# Side-chain changes in an antibody Fv modelled against MazF

The target was the mRNA interferase MazF from an unclassified Candidatus Kentron.

Target sequence: MYQPSDVVLLPFPFSDLTAHKKRPVLVLQAVNLQGDFLAVQITSQPGYRGALVLEQEDFHIGRLPKRSFVRPDKLITLNTSLISQRMGQLTDRAMFRIREGICIRLGCR

Starting Fv, numbered sequentially along each chain: VH: QVQLQESGPGLVKPSETLSLTCTVSGFSISNYIWSWIRQPPGKGLEWIGYITDDGDTNFHSPLKSRVTISVDTSKNQFSLKLSSVTAADTAVYYCAKFRDDEDDDDDYDFAFDYWGQGTLVTVSS VL: DIQMTQSPSSLSASVGDRVTITCRASENINNDLAWYQQKQGKAPKLLLYAADNLEDGVPSRFSGSGSGTDYTLTISSLQPEDFATYFCQHTDFQLTTFGQGTKLEIK

Predicted structure:
Amino acid sequence: MYQPSDVVLLPFPFSDLTAHKKRPVLVLQAVNLQGDFLAVQITSQPGYRGALVLEQEDFHIGRLPKRSFVRPDKLITLNTSLISQRMGQLTDRAMFRIREGICIRLGCR
Amino acid sequence: QVQLQESGPGLVKPSETLSLTCTVSGFSISNYIWSWIRQPPGKGLEWIGYITDDGDTNFHSPLKSRVTISVDTSKNQFSLKLSSVTAADTAVYYCAKFRDDEDDDDDYDFAFDYWGQGTLVTVSS
Amino acid sequence: DIQMTQSPSSLSASVGDRVTITCRASENINNDLAWYQQKQGKAPKLLLYAADNLEDGVPSRFSGSGSGTDYTLTISSLQPEDFATYFCQHTDFQLTTFGQGTKLEIK
Repeated sequence: MYQPSDVVLLPFPFSDLTAHKKRPVLVLQAVNLQGDFLAVQITSQPGYRGALVLEQEDFHIGRLPKRSFVRPDKLITLNTSLISQRMGQLTDRAMFRIREGICIRLGCR
Repeated sequence: QVQLQESGPGLVKPSETLSLTCTVSGFSISNYIWSWIRQPPGKGLEWIGYITDDGDTNFHSPLKSRVTISVDTSKNQFSLKLSSVTAADTAVYYCAKFRDDEDDDDDYDFAFDYWGQGTLVTVSS
Repeated sequence: DIQMTQSPSSLSASVGDRVTITCRASENINNDLAWYQQKQGKAPKLLLYAADNLEDGVPSRFSGSGSGTDYTLTISSLQPEDFATYFCQHTDFQLTTFGQGTKLEIK
């Protein structure tokens, strides 16, 4: 159901651990047999070092309601049972750019 | 004082275009996402579509081929056009605002916190 | 599309009664649900969002609960002004849907 390039909403435990708040993440890898997947945080707050802007042309399906940024150093493993809805899906070109940004932050090269 | 007010003809002939305007006061239309929702007499609510502050639109798929939503920021208004109407399009039409949490920009909830009073549009010969 | 089914379609109750209305989604919606009150001839009014968050200005006798596919609106002590039709909404950004409504009438 969910795949790499999906932008999804789920309760995000980083800030306050409440189930009332839903935040976007980008799915980076295929979901495993246990429903786990690697994701990267998305925020509407500008100014984080190295954040990668998301523009409307980066989505081939849907959109986010606010101008948003991928935080390439904020990787997390999550479970599909947390997902409340899919906001959209990024283009292959956007995914390539984002994965490159993540690799830079991780020192993969 | 925050108000949404629908306006437009209350009677539309079959096959013609239904045209409504929502006038917004108390909010700048450019700051939020706006929606049209309709309710046939004695029935439930049907979401029609939204328009974003940058003019992007999304529509309920059965209606998509007949619906246009547009915004006029200079008048603080947004509008609905529904073409090729039939008796099934008779309804009370509401404009509405998506909720926005001013305290947490990343807290996403898509309920409608403000609604217009509604306007009945009848499709009849 | 996710279908939202309310029950009952209508009910009669007396002032002071505790009233519950249920909303069932055709699949898990993980608390993406709002409740509305609509009085005759008026627009809907938001009561609760995210399943159990009370909108500002809404009396505390209204509460929401549930998870997954099953959600409940509760009015703890019914007041005369609470006779109305109640709707749930799946609050999905790309395709929002509403329940068919529950009419609450005076007994």

All structures and binding outcomes here are computational estimates, and none has been measured.

## Heavy-chain D106N/D107G

D106N/D107G was predicted to destabilize the complex severely. In the parent sequence, CDR-H3 Asp106 hydrogen-bonded to the target's Thr43 and Ser44, while Asp107 lay against its Lys21. The variant could not be placed reliably. Removing two negative charges from this basic surface, or loosening the loop with glycine, may have been responsible.

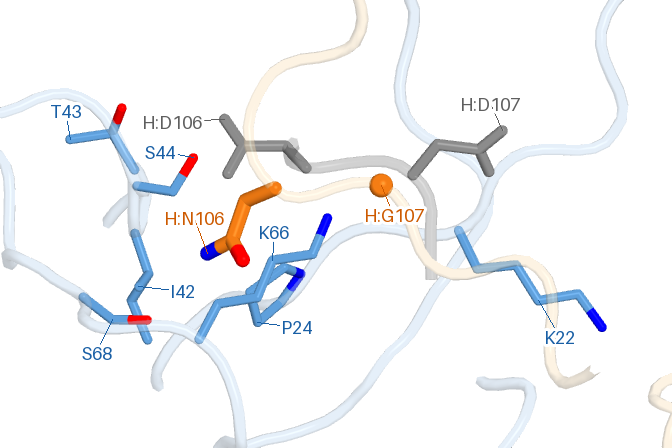
Heavy-chain D106N/D107G near target Thr43, Ser44 and Lys66, with old side chains gray, new ones orange and target residues blue. Only one of the repeated predictions is pictured each time, with dashes for its possible hydrogen bonds; the text follows the consensus of the predictions, so the two can differ.

## Heavy-chain I33Y/D56E

The model predicted that I33Y/D56E would destabilize the complex. In CDR-H1, Tyr33 kept isoleucine's contact with target Pro65 and added a hydrogen bond to Arg63. In CDR-H2, however, the longer Glu56 gave up aspartate's salt bridge to Arg63 and rested on target Gln56. CDR-H3 gained a salt bridge to Arg23 but lost one to Lys66, plus a backbone bond to Lys22, so the losses apparently outweighed the gains.

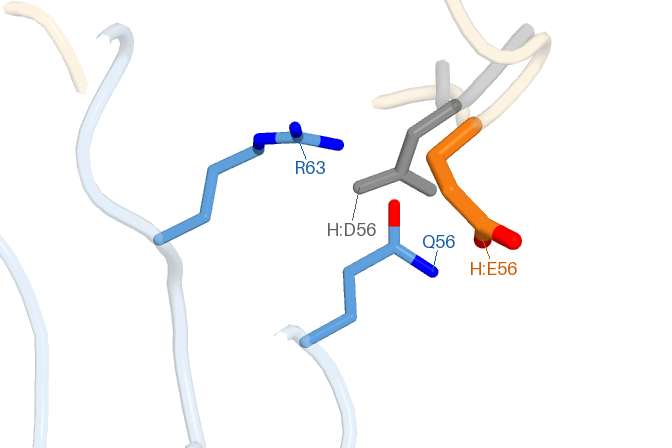
Heavy-chain D56E with target Gln56 and Arg63.

## Heavy-chain I33Y/F110M

With I33Y/F110M, predicted stability fell sharply, and no dependable binding mode emerged. Phe110 of CDR-H3 had covered a largely nonpolar target patch formed by Leu9, Pro65, Gln85 and Met87. Since Tyr33 had still allowed docking in the previous variant, I suspect flexible methionine was a poor substitute for the flat ring.

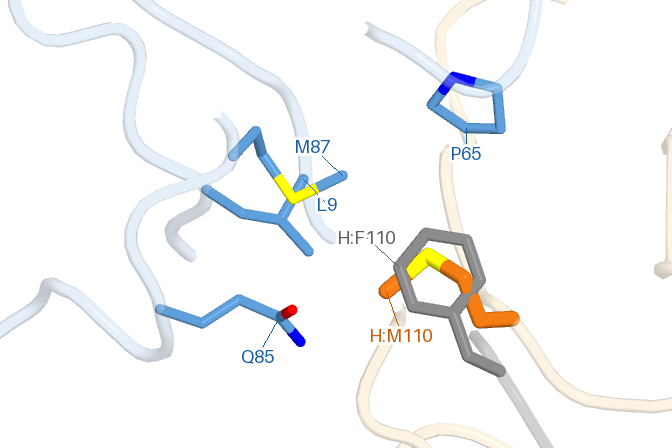
Heavy-chain F110M with target Leu9, Pro65, Gln85 and Met87.

## Heavy-chain Y108F/light-chain D32E

Y108F/D32E left predicted stability about the same, and the parent sequence was kept. In CDR-H3, Phe108 packed on target Leu9, Pro24 and Pro65 as tyrosine had, and also reached Lys66, suggesting that the hydroxyl was dispensable. In CDR-L1, Glu32 preserved aspartate's salt bridge to target Lys22 and its hydrogen bonds to Ser84 and Gln85.

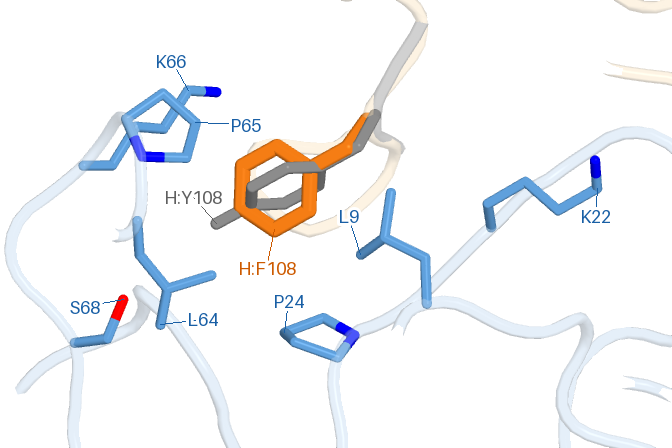
Heavy-chain Y108F with target Leu9, Pro24, Pro65 and Lys66.

## Heavy-chain Y108R/light-chain D32Q

A large destabilization was predicted for Y108R/D32Q, whose placement was too uncertain to read contacts from. Arginine put a positive charge where a ring had met nonpolar target residues, and glutamine could not form the salt bridge to target Lys22. Either could have done the damage.

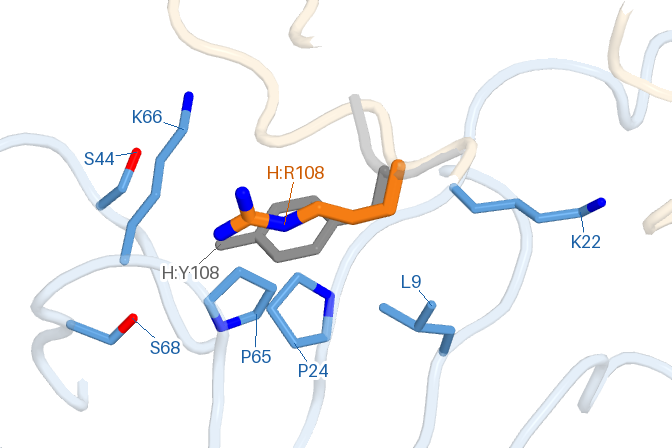
Heavy-chain Y108R with target Leu9, Lys22, Pro24 and Pro65.

## Heavy-chain I33A/light-chain Q94T

I33A/Q94T made no appreciable difference to predicted stability and was not carried forward. Ala33 no longer reached target Pro65, and Thr94 in CDR-L3 lost glutamine's hydrogen bond to the backbone of target Met87. Heavy-chain Tyr32 picked up a contact with Lys66, so the lost interactions were probably minor or offset.

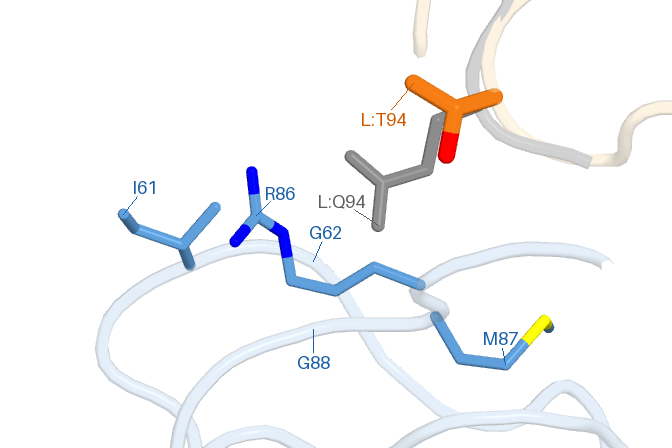
Light-chain Q94T near target Arg86, Met87 and Gly88.

## Heavy-chain F110G/light-chain F93W

F110G/F93W was predicted to destabilize the complex greatly, leaving no trustworthy docked structure. Both phenylalanines, one in CDR-H3 and one in CDR-L3, had packed on target Pro65 and Met87. Glycine presumably left a cavity that a larger ring on the other chain could not make up for.

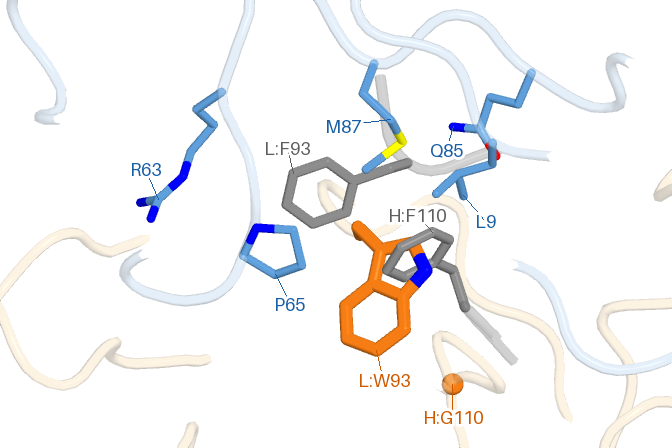
Heavy-chain F110G and light-chain F93W with target Leu9, Pro65, Gln85 and Met87.

## Heavy-chain D105H/Y108D

For D105H/Y108D, the prediction was a far less stable complex with no well-defined arrangement. Asp105 in CDR-H3 had bonded to target Lys66 through its backbone, which histidine could in principle still do. The likelier problem was Asp108, a short, charged group replacing the ring against target Leu9, Pro24 and Pro65.

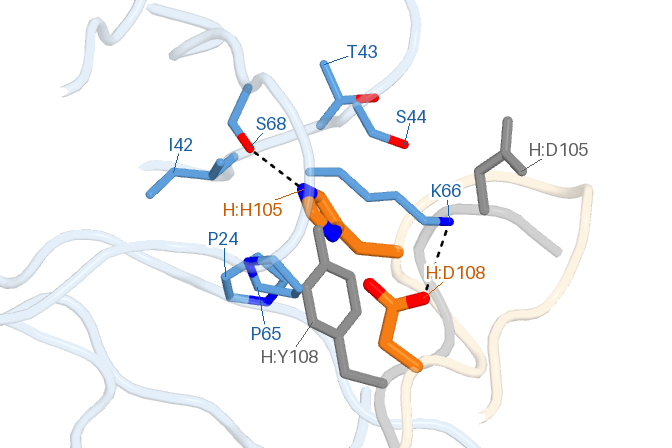
Heavy-chain D105H/Y108D near target Pro24, Ser44, Pro65 and Lys66.

## Light-chain D92Y/F93E

These CDR-L3 changes, D92Y/F93E, were predicted to be strongly destabilizing, and the Fv found no convincing position. Asp92 had only grazed target Gln85, whereas Phe93 had covered Pro65 and Met87. Burying a carboxylate there would be costly, though the bulk of Tyr92 may also have interfered.

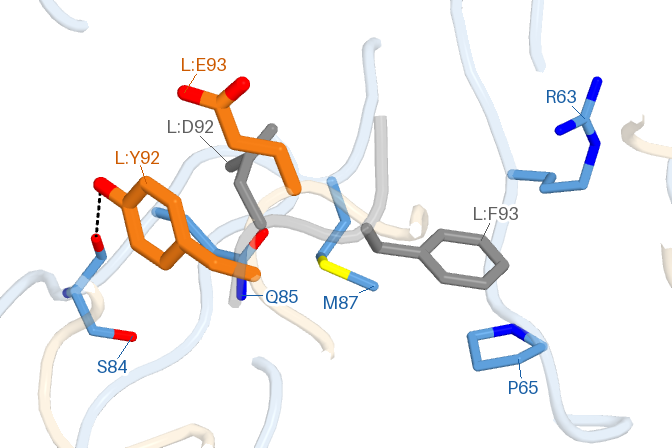
Light-chain D92Y/F93E near target Pro65, Gln85 and Met87.

## Heavy-chain Y50S/F110W

Y50S/F110W lowered predicted stability drastically and gave no reliable model of the complex. Tyr50 in CDR-H2 had made only marginal contact with target Arg63. Tryptophan may have been too large for the space Phe110 filled between target Leu9 and Met87, but losing the Tyr50 ring could also have mattered.

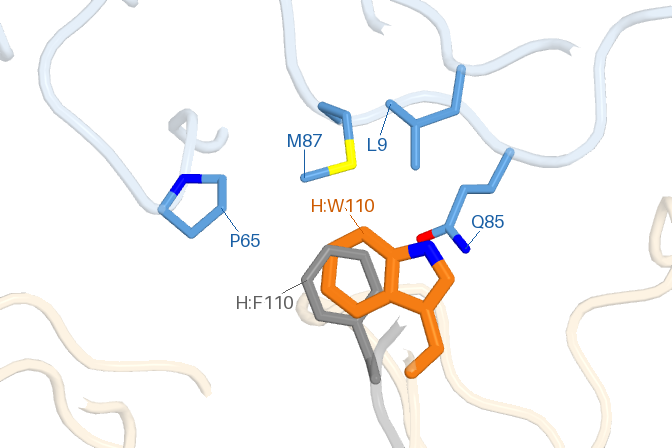
Heavy-chain F110W, with the variant overlaid on the parent sequence's pose, beside target Leu9, Pro65, Gln85 and Met87.

## Light-chain E27K/D32E

Predicted stability was essentially unchanged by E27K/D32E, so the parent sequence stayed. Position 27 of CDR-L1 had no persistent target contact with either charge. Glu32 again held target Lys22, Ser84 and Gln85, although light-chain Asn30 lost its backbone bond to Lys22. Either acid seemed adequate at position 32.

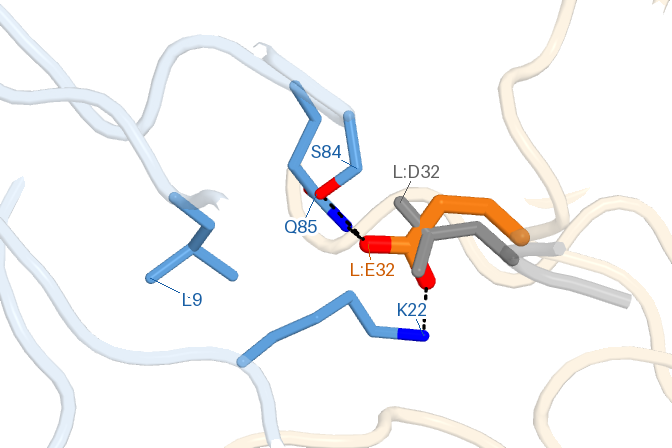
Light-chain D32E with target Lys22, Ser84 and Gln85.

## Heavy-chain D107E/light-chain T91Q

D107E/T91Q was predicted to neither stabilize nor destabilize the complex, and was set aside. Glu107 lay against target Lys21 just as aspartate had. Position 91 in CDR-L3 bonded to target Gln85 through its backbone, which probably explains why a different side chain was tolerated.

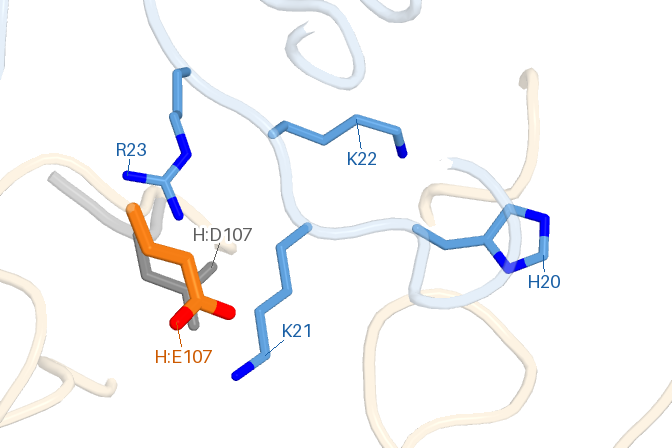
Heavy-chain D107E beside target His20, Lys21, Lys22 and Arg23.

## Heavy-chain D107Y/light-chain N30H

D107Y/N30H was predicted to stabilize the complex and became the parent sequence. Tyr107 still packed on target Lys21, where a ring can cover more of lysine's hydrocarbon chain than aspartate can. His30 in CDR-L1 kept asparagine's packing on target Ile83 and Ser84 and its bonds to Lys22 and Ser81, but lost those to the Leu82 and Ile83 backbone. With no new partners, the contacts did not clearly explain the gain.

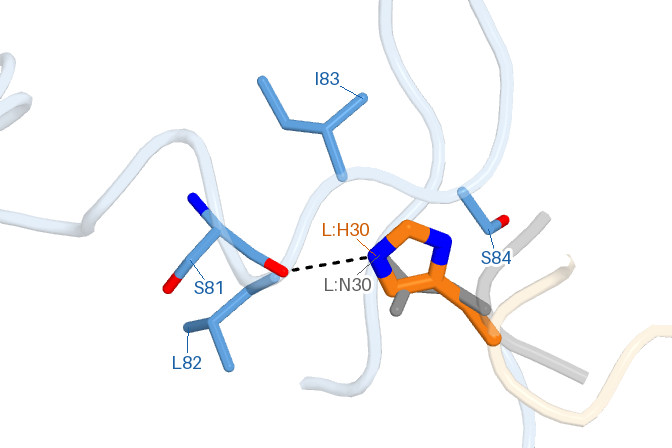
Light-chain N30H with target Ser81, Leu82, Ile83 and Ser84.

## Heavy-chain I33V/light-chain D92N

Adding I33V/D92N was predicted to stabilize the complex further, and both changes joined the parent sequence. The smaller Val33 only brushed target Pro65, while Asn92 packed on target Gln85 as Asp92 now did in the parent sequence. These contacts offered no obvious reason for the improvement.

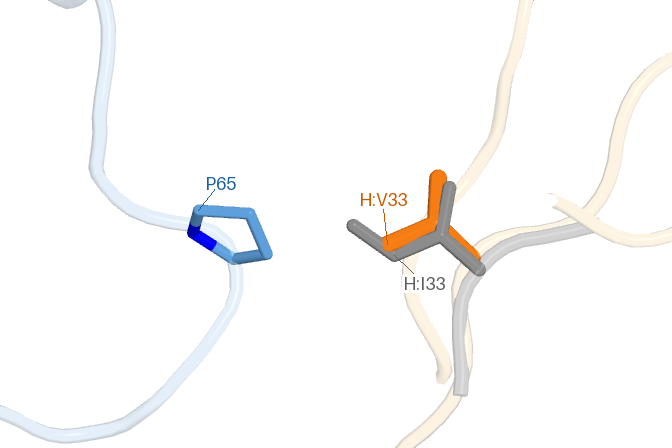
Heavy-chain I33V beside target Pro65.

## Heavy-chain D105P/Y108W

The prediction for D105P/Y108W was a more stable complex, and this variant became the parent sequence. Trp108 retained tyrosine's contacts and extended them to target Leu64 and Met87. Pro105 gave up a salt bridge that Asp105 had by then formed with target Lys66, but kept the backbone bonds to Ser44 and Lys66 and added packing on Gln45.

CDR-H2 also shifted its hold on target Arg63 from Thr52 and Asp54 to Tyr50, Thr57 and Asn58. Broader nonpolar burial and a stiffer CDR-H3 could both have helped, but neither change was tested alone.

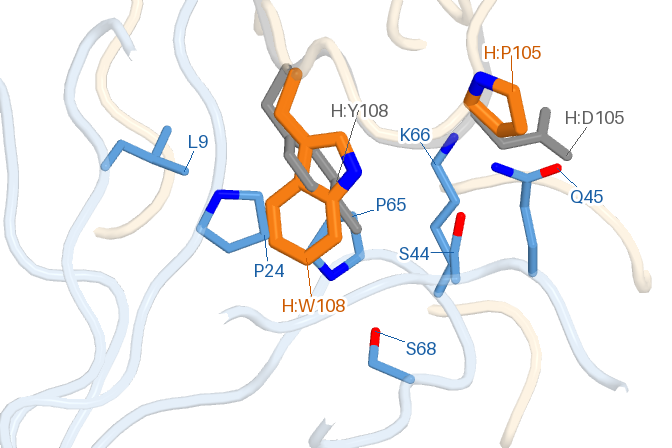
Heavy-chain D105P/Y108W with target Leu9, Pro24, Ser44, Gln45, Pro65 and Lys66.

## Heavy-chain D54N/light-chain D32S

D54N/D32S was predicted to destabilize the complex and was dropped. Position 54 in CDR-H2 hardly reached target Gln56 before or after. Ser32 made only a hydrogen bond to target Lys22, losing the salt bridge and the bonds to Ser84 and Gln85. Other contacts came and went, but this loss was the likeliest cause.

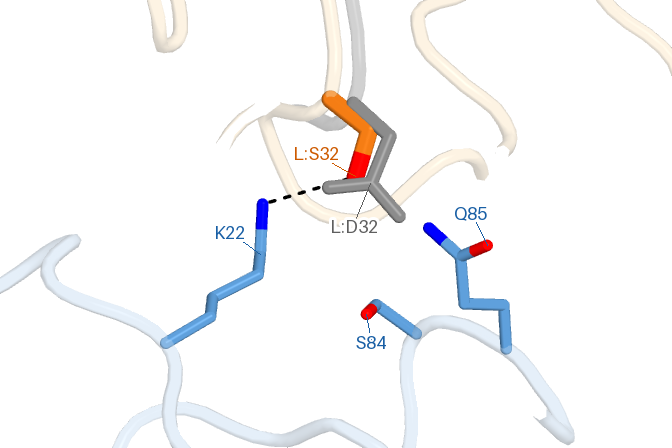
Light-chain D32S with target Lys22, Ser84 and Gln85.

## The resulting design

The best design carried heavy-chain I33V/D105P/D107Y/Y108W and light-chain N30H/D92N. It was predicted to form a much more stable complex than the starting Fv, with a confidently modelled interface.

Its sequence: VH: QVQLQESGPGLVKPSETLSLTCTVSGFSISNYVWSWIRQPPGKGLEWIGYITDDGDTNFHSPLKSRVTISVDTSKNQFSLKLSSVTAADTAVYYCAKFRDDEDDPDYWDFAFDYWGQGTLVTVSS VL: DIQMTQSPSSLSASVGDRVTITCRASENIHNDLAWYQQKQGKAPKLLLYAADNLEDGVPSRFSGSGSGTDYTLTISSLQPEDFATYFCQHTNFQLTTFGQGTKLEIK

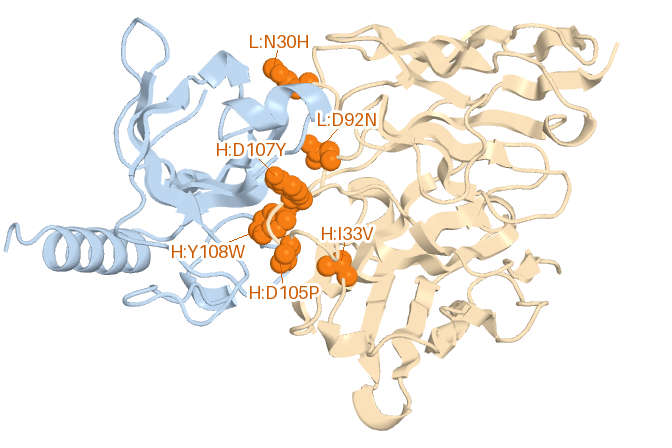
The whole final complex, with the target pale blue, the Fv pale orange and side chains that differ from the start as orange spheres.

## What the predictions favored on MazF

The predictions favored aromatic rings over the target's nonpolar patch of Leu9, Pro24, Pro65 and Met87. Heavy-chain position 108 accepted phenylalanine or tyrosine, with tryptophan in the best design, while variants with a charge there fared very badly. So did every variant replacing heavy-chain Phe110 or light-chain Phe93, even with tryptophan. Because all changes came in pairs, these single-position preferences remain inferences.

Around that patch, the models favored acids facing the target's basic residues. Light-chain position 32 suited aspartate or glutamate, tying together Lys22, Ser84 and Gln85, while variants with glutamine or serine lost predicted stability. The best design also kept heavy-chain Asp56 on Arg63, Asp100 on Lys66, Asp104 on Arg23, and Asp106 on Thr43 and Ser44.

Not every acid was needed, since heavy-chain Pro105 and Tyr107 and light-chain Asn92 all appeared in improved variants, as did light-chain His30 and heavy-chain Val33. What the predictions advised against was charging the nonpolar patch, resizing its two phenylalanines, or removing the carboxylate that held target Lys22.